A binder for this site on a PadR N-terminal domain-containing transcription regulator, from the Terrabacteria group, has to satisfy two kinds of chemistry. The target's helices present acidic and polar side chains beside a patch of leucines and aromatic rings. The binder here is a nanobody of 121 residues.

Target sequence: MDSQLKRGLVEYCVLANLAEGDSYGYEIVKSISKLMPITESTLYPILKRLEQQQKVKTYSKEHNGRLRKYYRITGEGRNSIADFLVSWGEVEKIHQYIKGSVENG

Starting nanobody: EVQLVESGGGVVQPGGSLRLSCAASGFISSSSIMYWYRQAAGIERELIARIYSLGSTFYVDSVKGRFTISRDNSENTMYLQMNSLRAEDTGLYYCAKETLLMSLFGLPPIWGQGTLVTVSS

All structures and binding changes here are computed, not measured. Numbering runs sequentially along each chain, with no antibody scheme. Each round mutates the best design so far.

Which way does predicted affinity move with S to I at position 103, a CDR3 serine with no steady target contact?

Hardly at all, so the mutation is dropped. The isoleucine only grazes target Q4 and Y12, probably burying too little surface to matter.

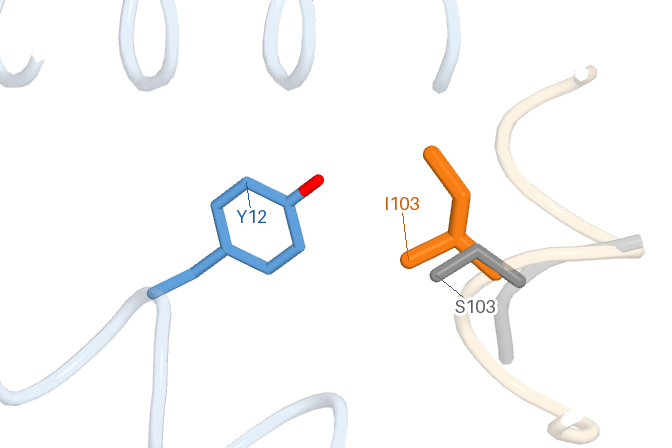
S to I at position 103 beside target Y12, with the old side chain gray, the new one orange and the target blue. Only one of the repeated predictions is pictured each time, with dashes for its possible hydrogen bonds; a bond that most other predictions lack is treated as absent in the text.

Binder S31 rests on target S87 and hydrogen-bonds to E90, while binder L104 covers target L5, G8 and L9. Do S to N at position 31 and L to K at position 104 favour binding or disfavour it?

They disfavour it in the prediction and are discarded. No reliable complex emerges. A charge on the hydrophobic patch is a plausible cause, though either mutation could contribute.

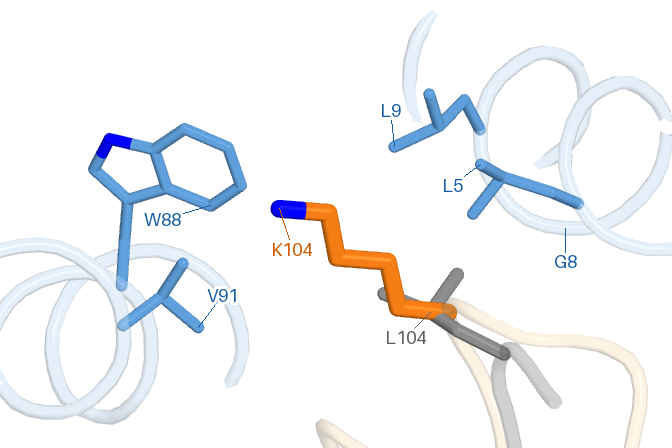
L to K at position 104, with target L5, G8, L9, W88 and V91.

Should I expect a boost from S to I at position 53, where the CDR2 serine hydrogen-bonds to target D83?

Yes, a boost is predicted, and the mutation is kept. The isoleucine lies against D83, and the backbones of binder I53 and L54 both hydrogen-bond to that aspartate. The backbone apparently satisfies the acid, leaving the side chain free to pack.

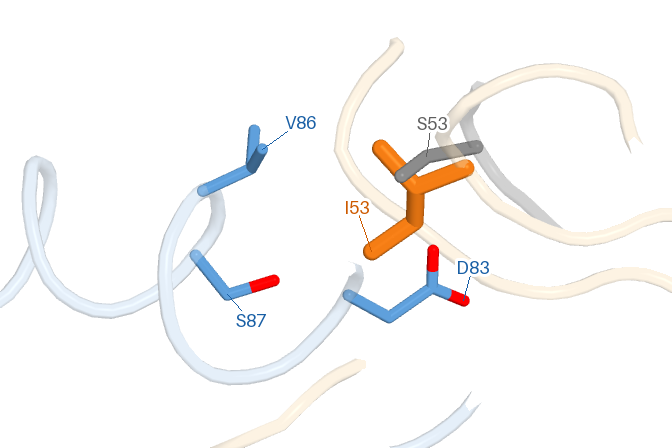
S to I at position 53, with target D83, V86 and S87.

Binder I33 brushes target D83, which binder I53 now holds. Do I to M at position 33 and I to P at position 53 push affinity up or down?

Far down, by prediction, with no dependable binding arrangement, and both are dropped. Proline lacks a backbone NH and probably breaks the bond to D83, although the methionine may also hurt.

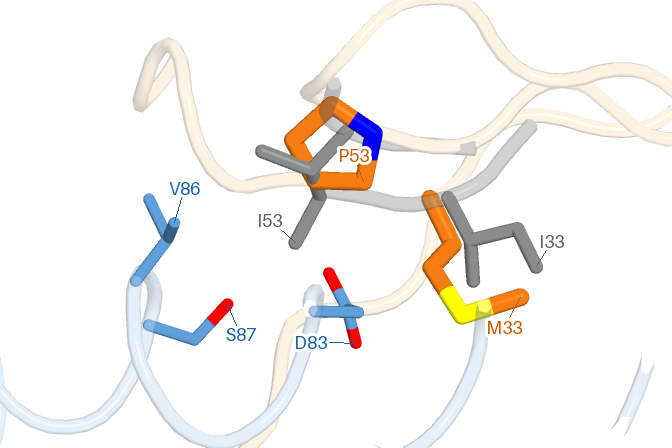
I to P at position 53 and I to M at position 33, with target D83, V86 and S87.

Does the binder gain or lose affinity with G to Q at position 106, where glycine just reaches target Q4?

Neither; predicted affinity is about conserved, and glycine stays. The glutamine skims target E11 and R49, and binder S103 gains a hydrogen bond to target Y12, seemingly to little effect.

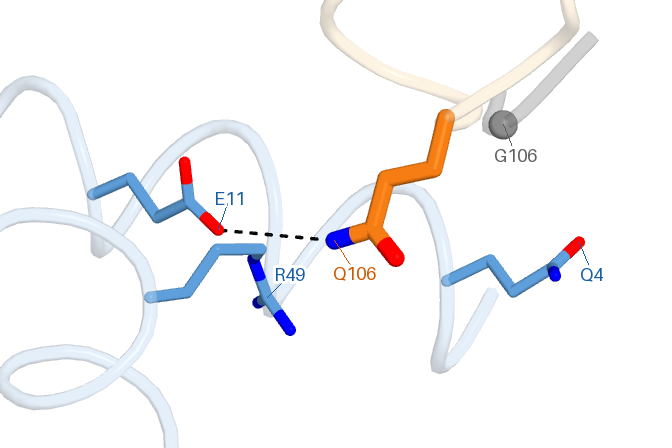
G to Q at position 106, with target Q4, E11 and R49.

Binder Y52 hydrogen-bonds to target E76, binder F58 leans on target Q54 and E76, and binder L100 meets target Y12, F84 and S87. Where does affinity go with Y to F at position 52, F to L at position 58 and L to I at position 100?

Steeply downward in the prediction, with no credible complex, so none is kept. Losing a hydroxyl, a ring and leucine's shape together may be too much, but their shares cannot be separated.

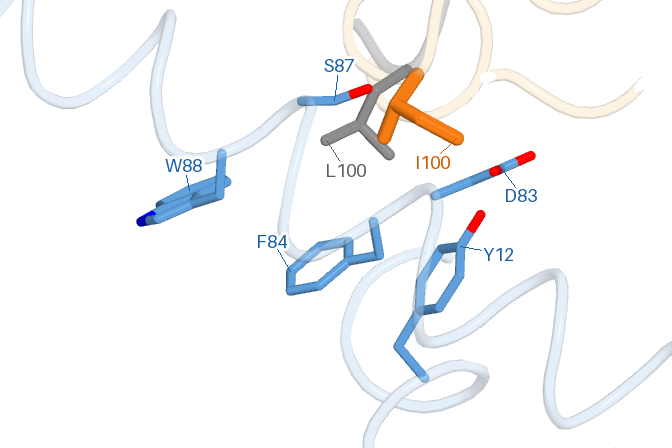
L to I at position 100, with target Y12, F84, S87 and W88.

Does I to T at position 28, a CDR1 residue without steady target contact, favour binding or disfavour it?

Neither, the prediction suggests, and the mutation is set aside. Threonine makes no steady contact either, which probably explains the indifference.

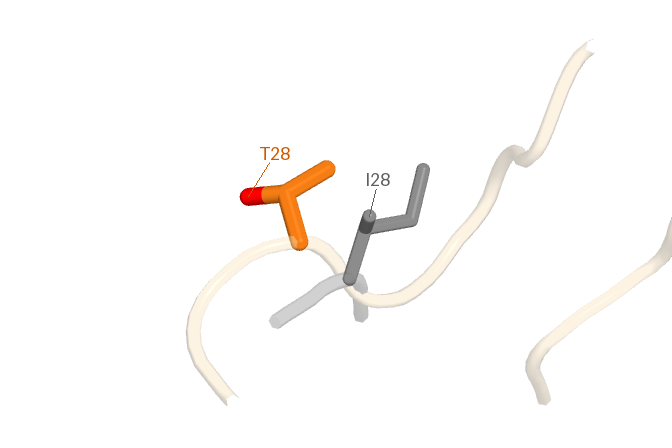
I to T at position 28, with no target residue near enough to draw.

Binder L54 touches target A82 and V86, binder F105 touches target L5, and binder I28 remains out of contact. Should I expect a boost from I to T at position 28, L to T at position 54 and F to L at position 105?

Yes, the computed binding improves, and all three carry forward. T54 retains target A82 and the backbone bond to D83, while L105 only grazes target Q4 and L5. These thinner contacts do not explain the gain.

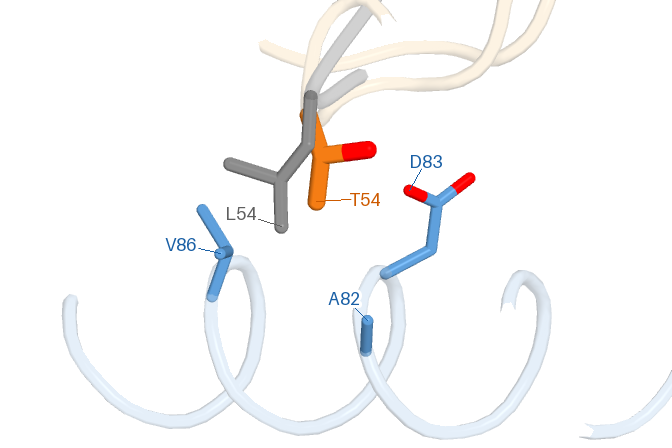
L to T at position 54, with target A82, D83 and V86.

Binder Y52 spans target E76, N79 and D83, and binder T54 sits on target A82. Do Y to K at position 52 and T to Y at position 54 push affinity up or down?

Sharply down, by prediction, and both are rejected. The nanobody finds no convincing placement. Lysine may be a poor substitute for the ring even among acids, or the new tyrosine may crowd the helix.

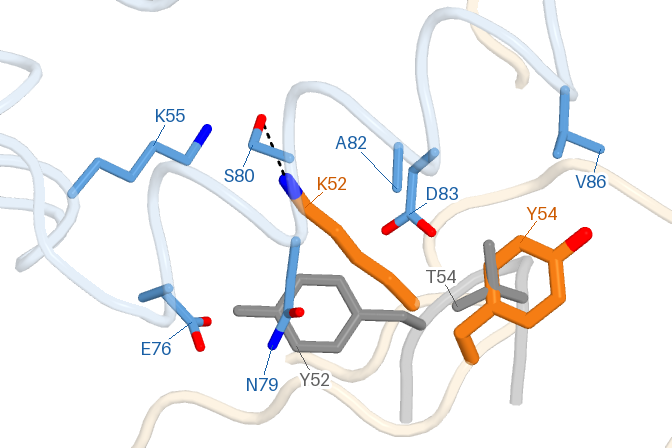
Y to K at position 52 and T to Y at position 54, with target E76, N79, A82 and D83.

Binder I53 now presses on target D83 and V86, while binder L105 skims target Q4 and L5. Is affinity gained or lost with I to A at position 53 and L to F at position 105?

A loss is predicted, so neither stays. F105 regains its packing on target L5, but A53 keeps only its backbone bond to target D83, and binder T54 loses its own. The missing isoleucine bulk is a likely contributor.

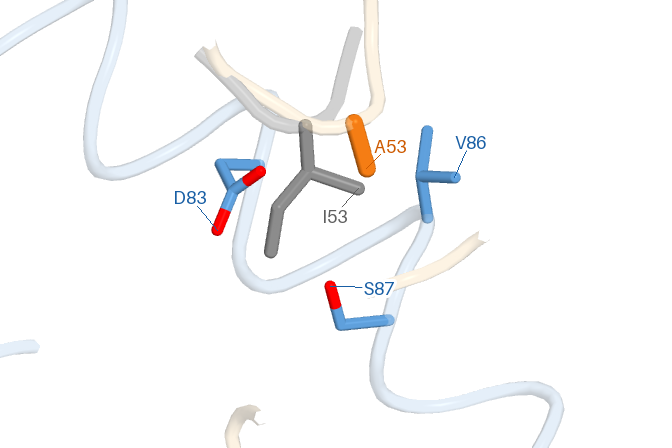
I to A at position 53, with target D83, V86 and S87.

Binder T54 contacts target A82 and D83, and binder S103 brushes target Y12. Which way does affinity move with T to N at position 54 and S to V at position 103?

Far downward in the prediction, and both are dropped. Without a trustworthy structure, the cause remains open.

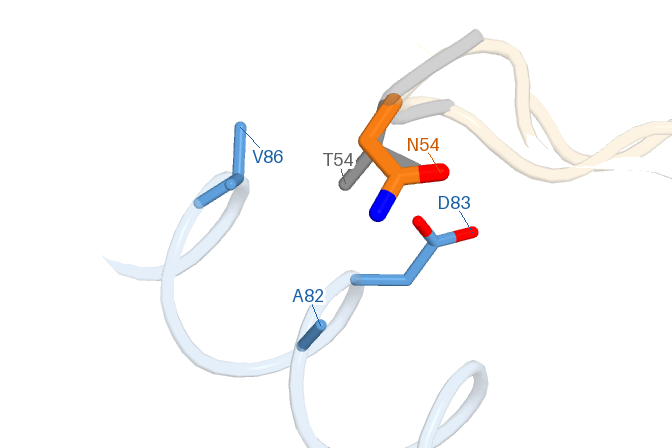
T to N at position 54, with target A82, D83 and V86.

Binder I33 grazes target D83, binder R50 forms a salt bridge with target E76, and binder T54 rests on target A82. Do I to Y at position 33, R to Y at position 50 and T to N at position 54 favour binding?

They are predicted to disfavour it strongly, giving no reliable complex, and none is kept. Asparagine at position 54 appears in two large declines, which makes it suspect, but neither isolates it.

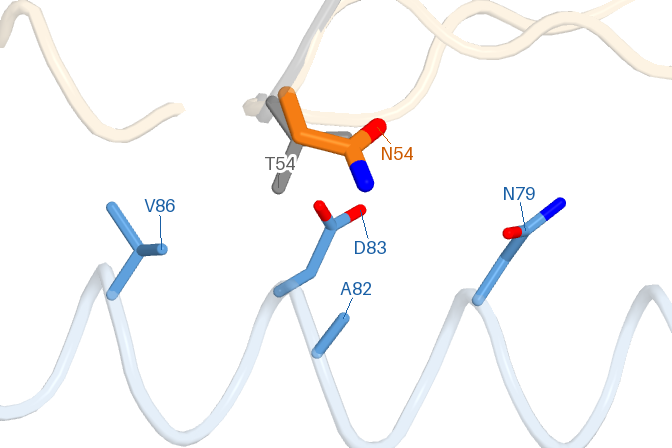
T to N at position 54, with target N79, A82, D83 and V86.

Should I expect a boost from S to R at position 103, where serine lightly touches target Y12?

No, expect a decline, so serine stays. The arginine hydrogen-bonds to Y12 and forms a salt bridge with target D83, while binder T54 loses its backbone bond to that acid. The new polar contacts may not repay the cost of desolvating and ordering a long side chain.

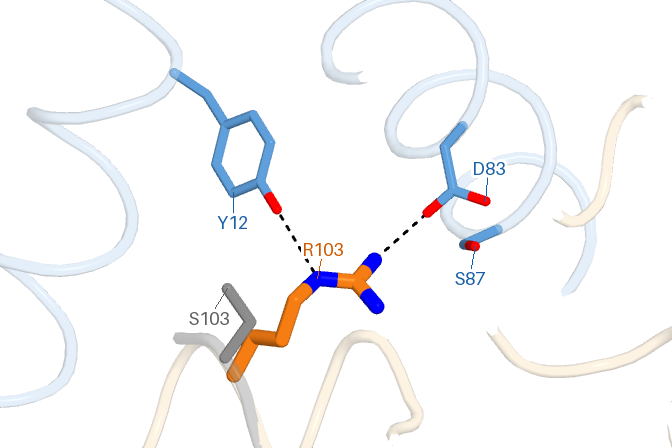
S to R at position 103, with target Y12, D83 and S87.

Does S to L at position 56, where serine just reaches target N79, push affinity up or down?

Down by a wide predicted margin, and it is discarded. Leucine settles against N79 and binder T54 picks up target V86, so the contacts alone do not explain the fall. Perhaps leucine covers the amide without offering it a hydrogen bond.

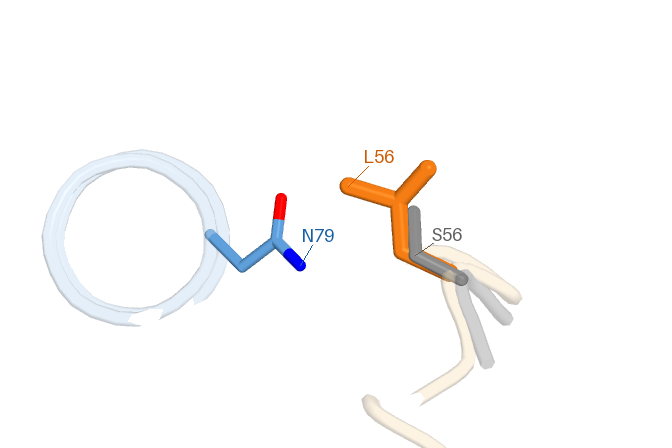
S to L at position 56, with target N79.

Binder R50 pairs with target E76, and binder E98 has no steady target contact. Does the design gain or lose affinity with R to Y at position 50 and E to Q at position 98?

It gains predicted affinity and becomes the best design so far. Y50 both hydrogen-bonds to E76 and lies against it, and binder Y52 adds target S80, although T54 loses its backbone bond. Q98 makes no steady contact, but removing a negative charge may suit this acidic site. Either mutation could be responsible.

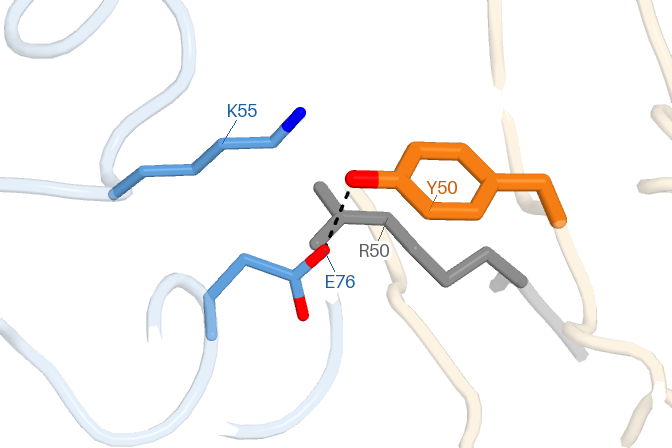
R to Y at position 50, with target K55 and E76.

Binder S56 now rests on target N79, and binder S103 grazes target Q4. Where does affinity move with S to Q at position 56 and S to R at position 103?

Upward, as computed, and both are kept. Q56 lies against N79 and supplies the hydrogen bond that leucine cannot, while R103 forms a salt bridge with target D83. Arginine's earlier decline on its own points toward glutamine as the helper, but the surrounding design has also changed.

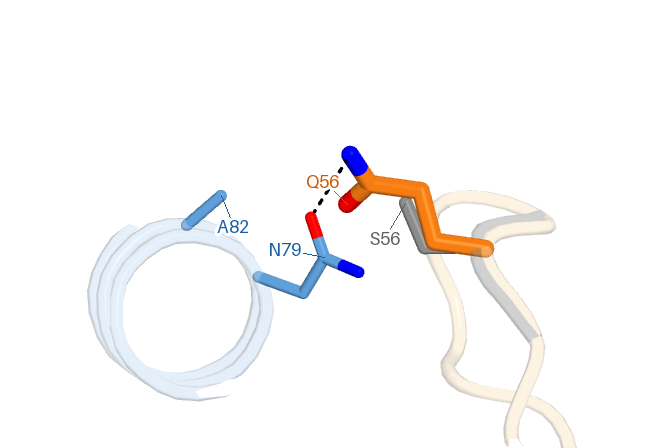
S to Q at position 56, with target N79 and A82.

Binder Y50 holds target E76, and binder I53 covers target D83 and V86. Do Y to R at position 50 and I to R at position 53 favour binding or disfavour it?

They greatly disfavour it in the prediction and are dropped. R50 restores the salt bridge to E76, and R53 keeps the backbone bond and the V86 contact, but neither packs against its acid. Opposite charge seems a poor trade for close fit here.

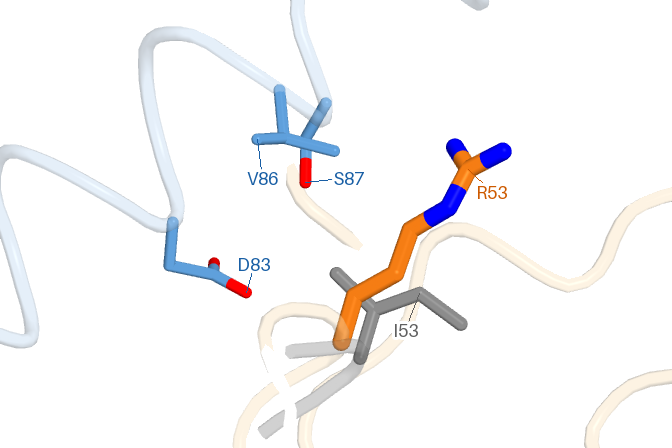
I to R at position 53, with target D83, V86 and S87.

Which design comes out best overall?

It is the one carrying T28, Y50, I53, T54, Q56, Q98, R103 and L105. It is predicted to bind far better than the start, with moderate confidence in the modelled interface.

Final sequence: EVQLVESGGGVVQPGGSLRLSCAASGFTSSSSIMYWYRQAAGIERELIAYIYITGQTFYVDSVKGRFTISRDNSENTMYLQMNSLRAEDTGLYYCAKQTLLMRLLGLPPIWGQGTLVTVSS

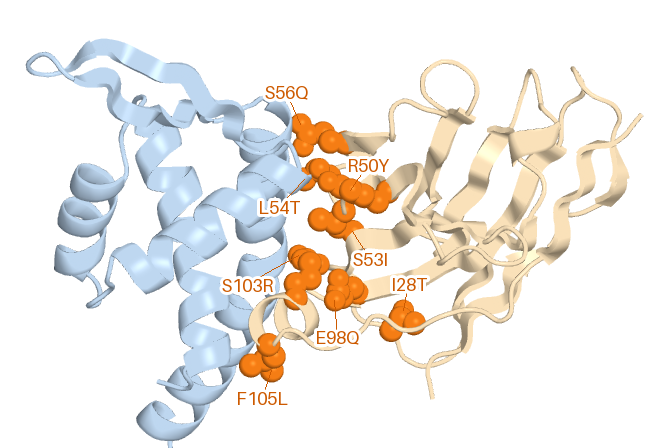
The final complex, with the target pale blue, the binder pale orange and the side chains that differ from the start as orange spheres.

What does this target want from a binder?

The predictions favour a CDR2 that combines packing with hydrogen bonds: tyrosines at positions 50 and 52 against target E76, with binder F58 alongside, and glutamine at position 56 against target N79. Position 53 does best with isoleucine, its backbone bonded to target D83, next to a threonine on target A82. CDR1 serines at positions 29 to 31 bond to target E90. In CDR3, leucines at positions 100, 104 and 105 cover the target's hydrophobic patch of L5, L9, Y12, F84 and W88.

The predictions argue against leucine at position 56. Less certainly, since these mutations come in combinations, they disfavour proline, alanine or arginine at position 53, asparagine or tyrosine at position 54, replacing binder Y52, and lysine at position 104. A salt bridge alone does not ensure a predicted gain: arginine at position 103 joins the best design only in company with other mutations.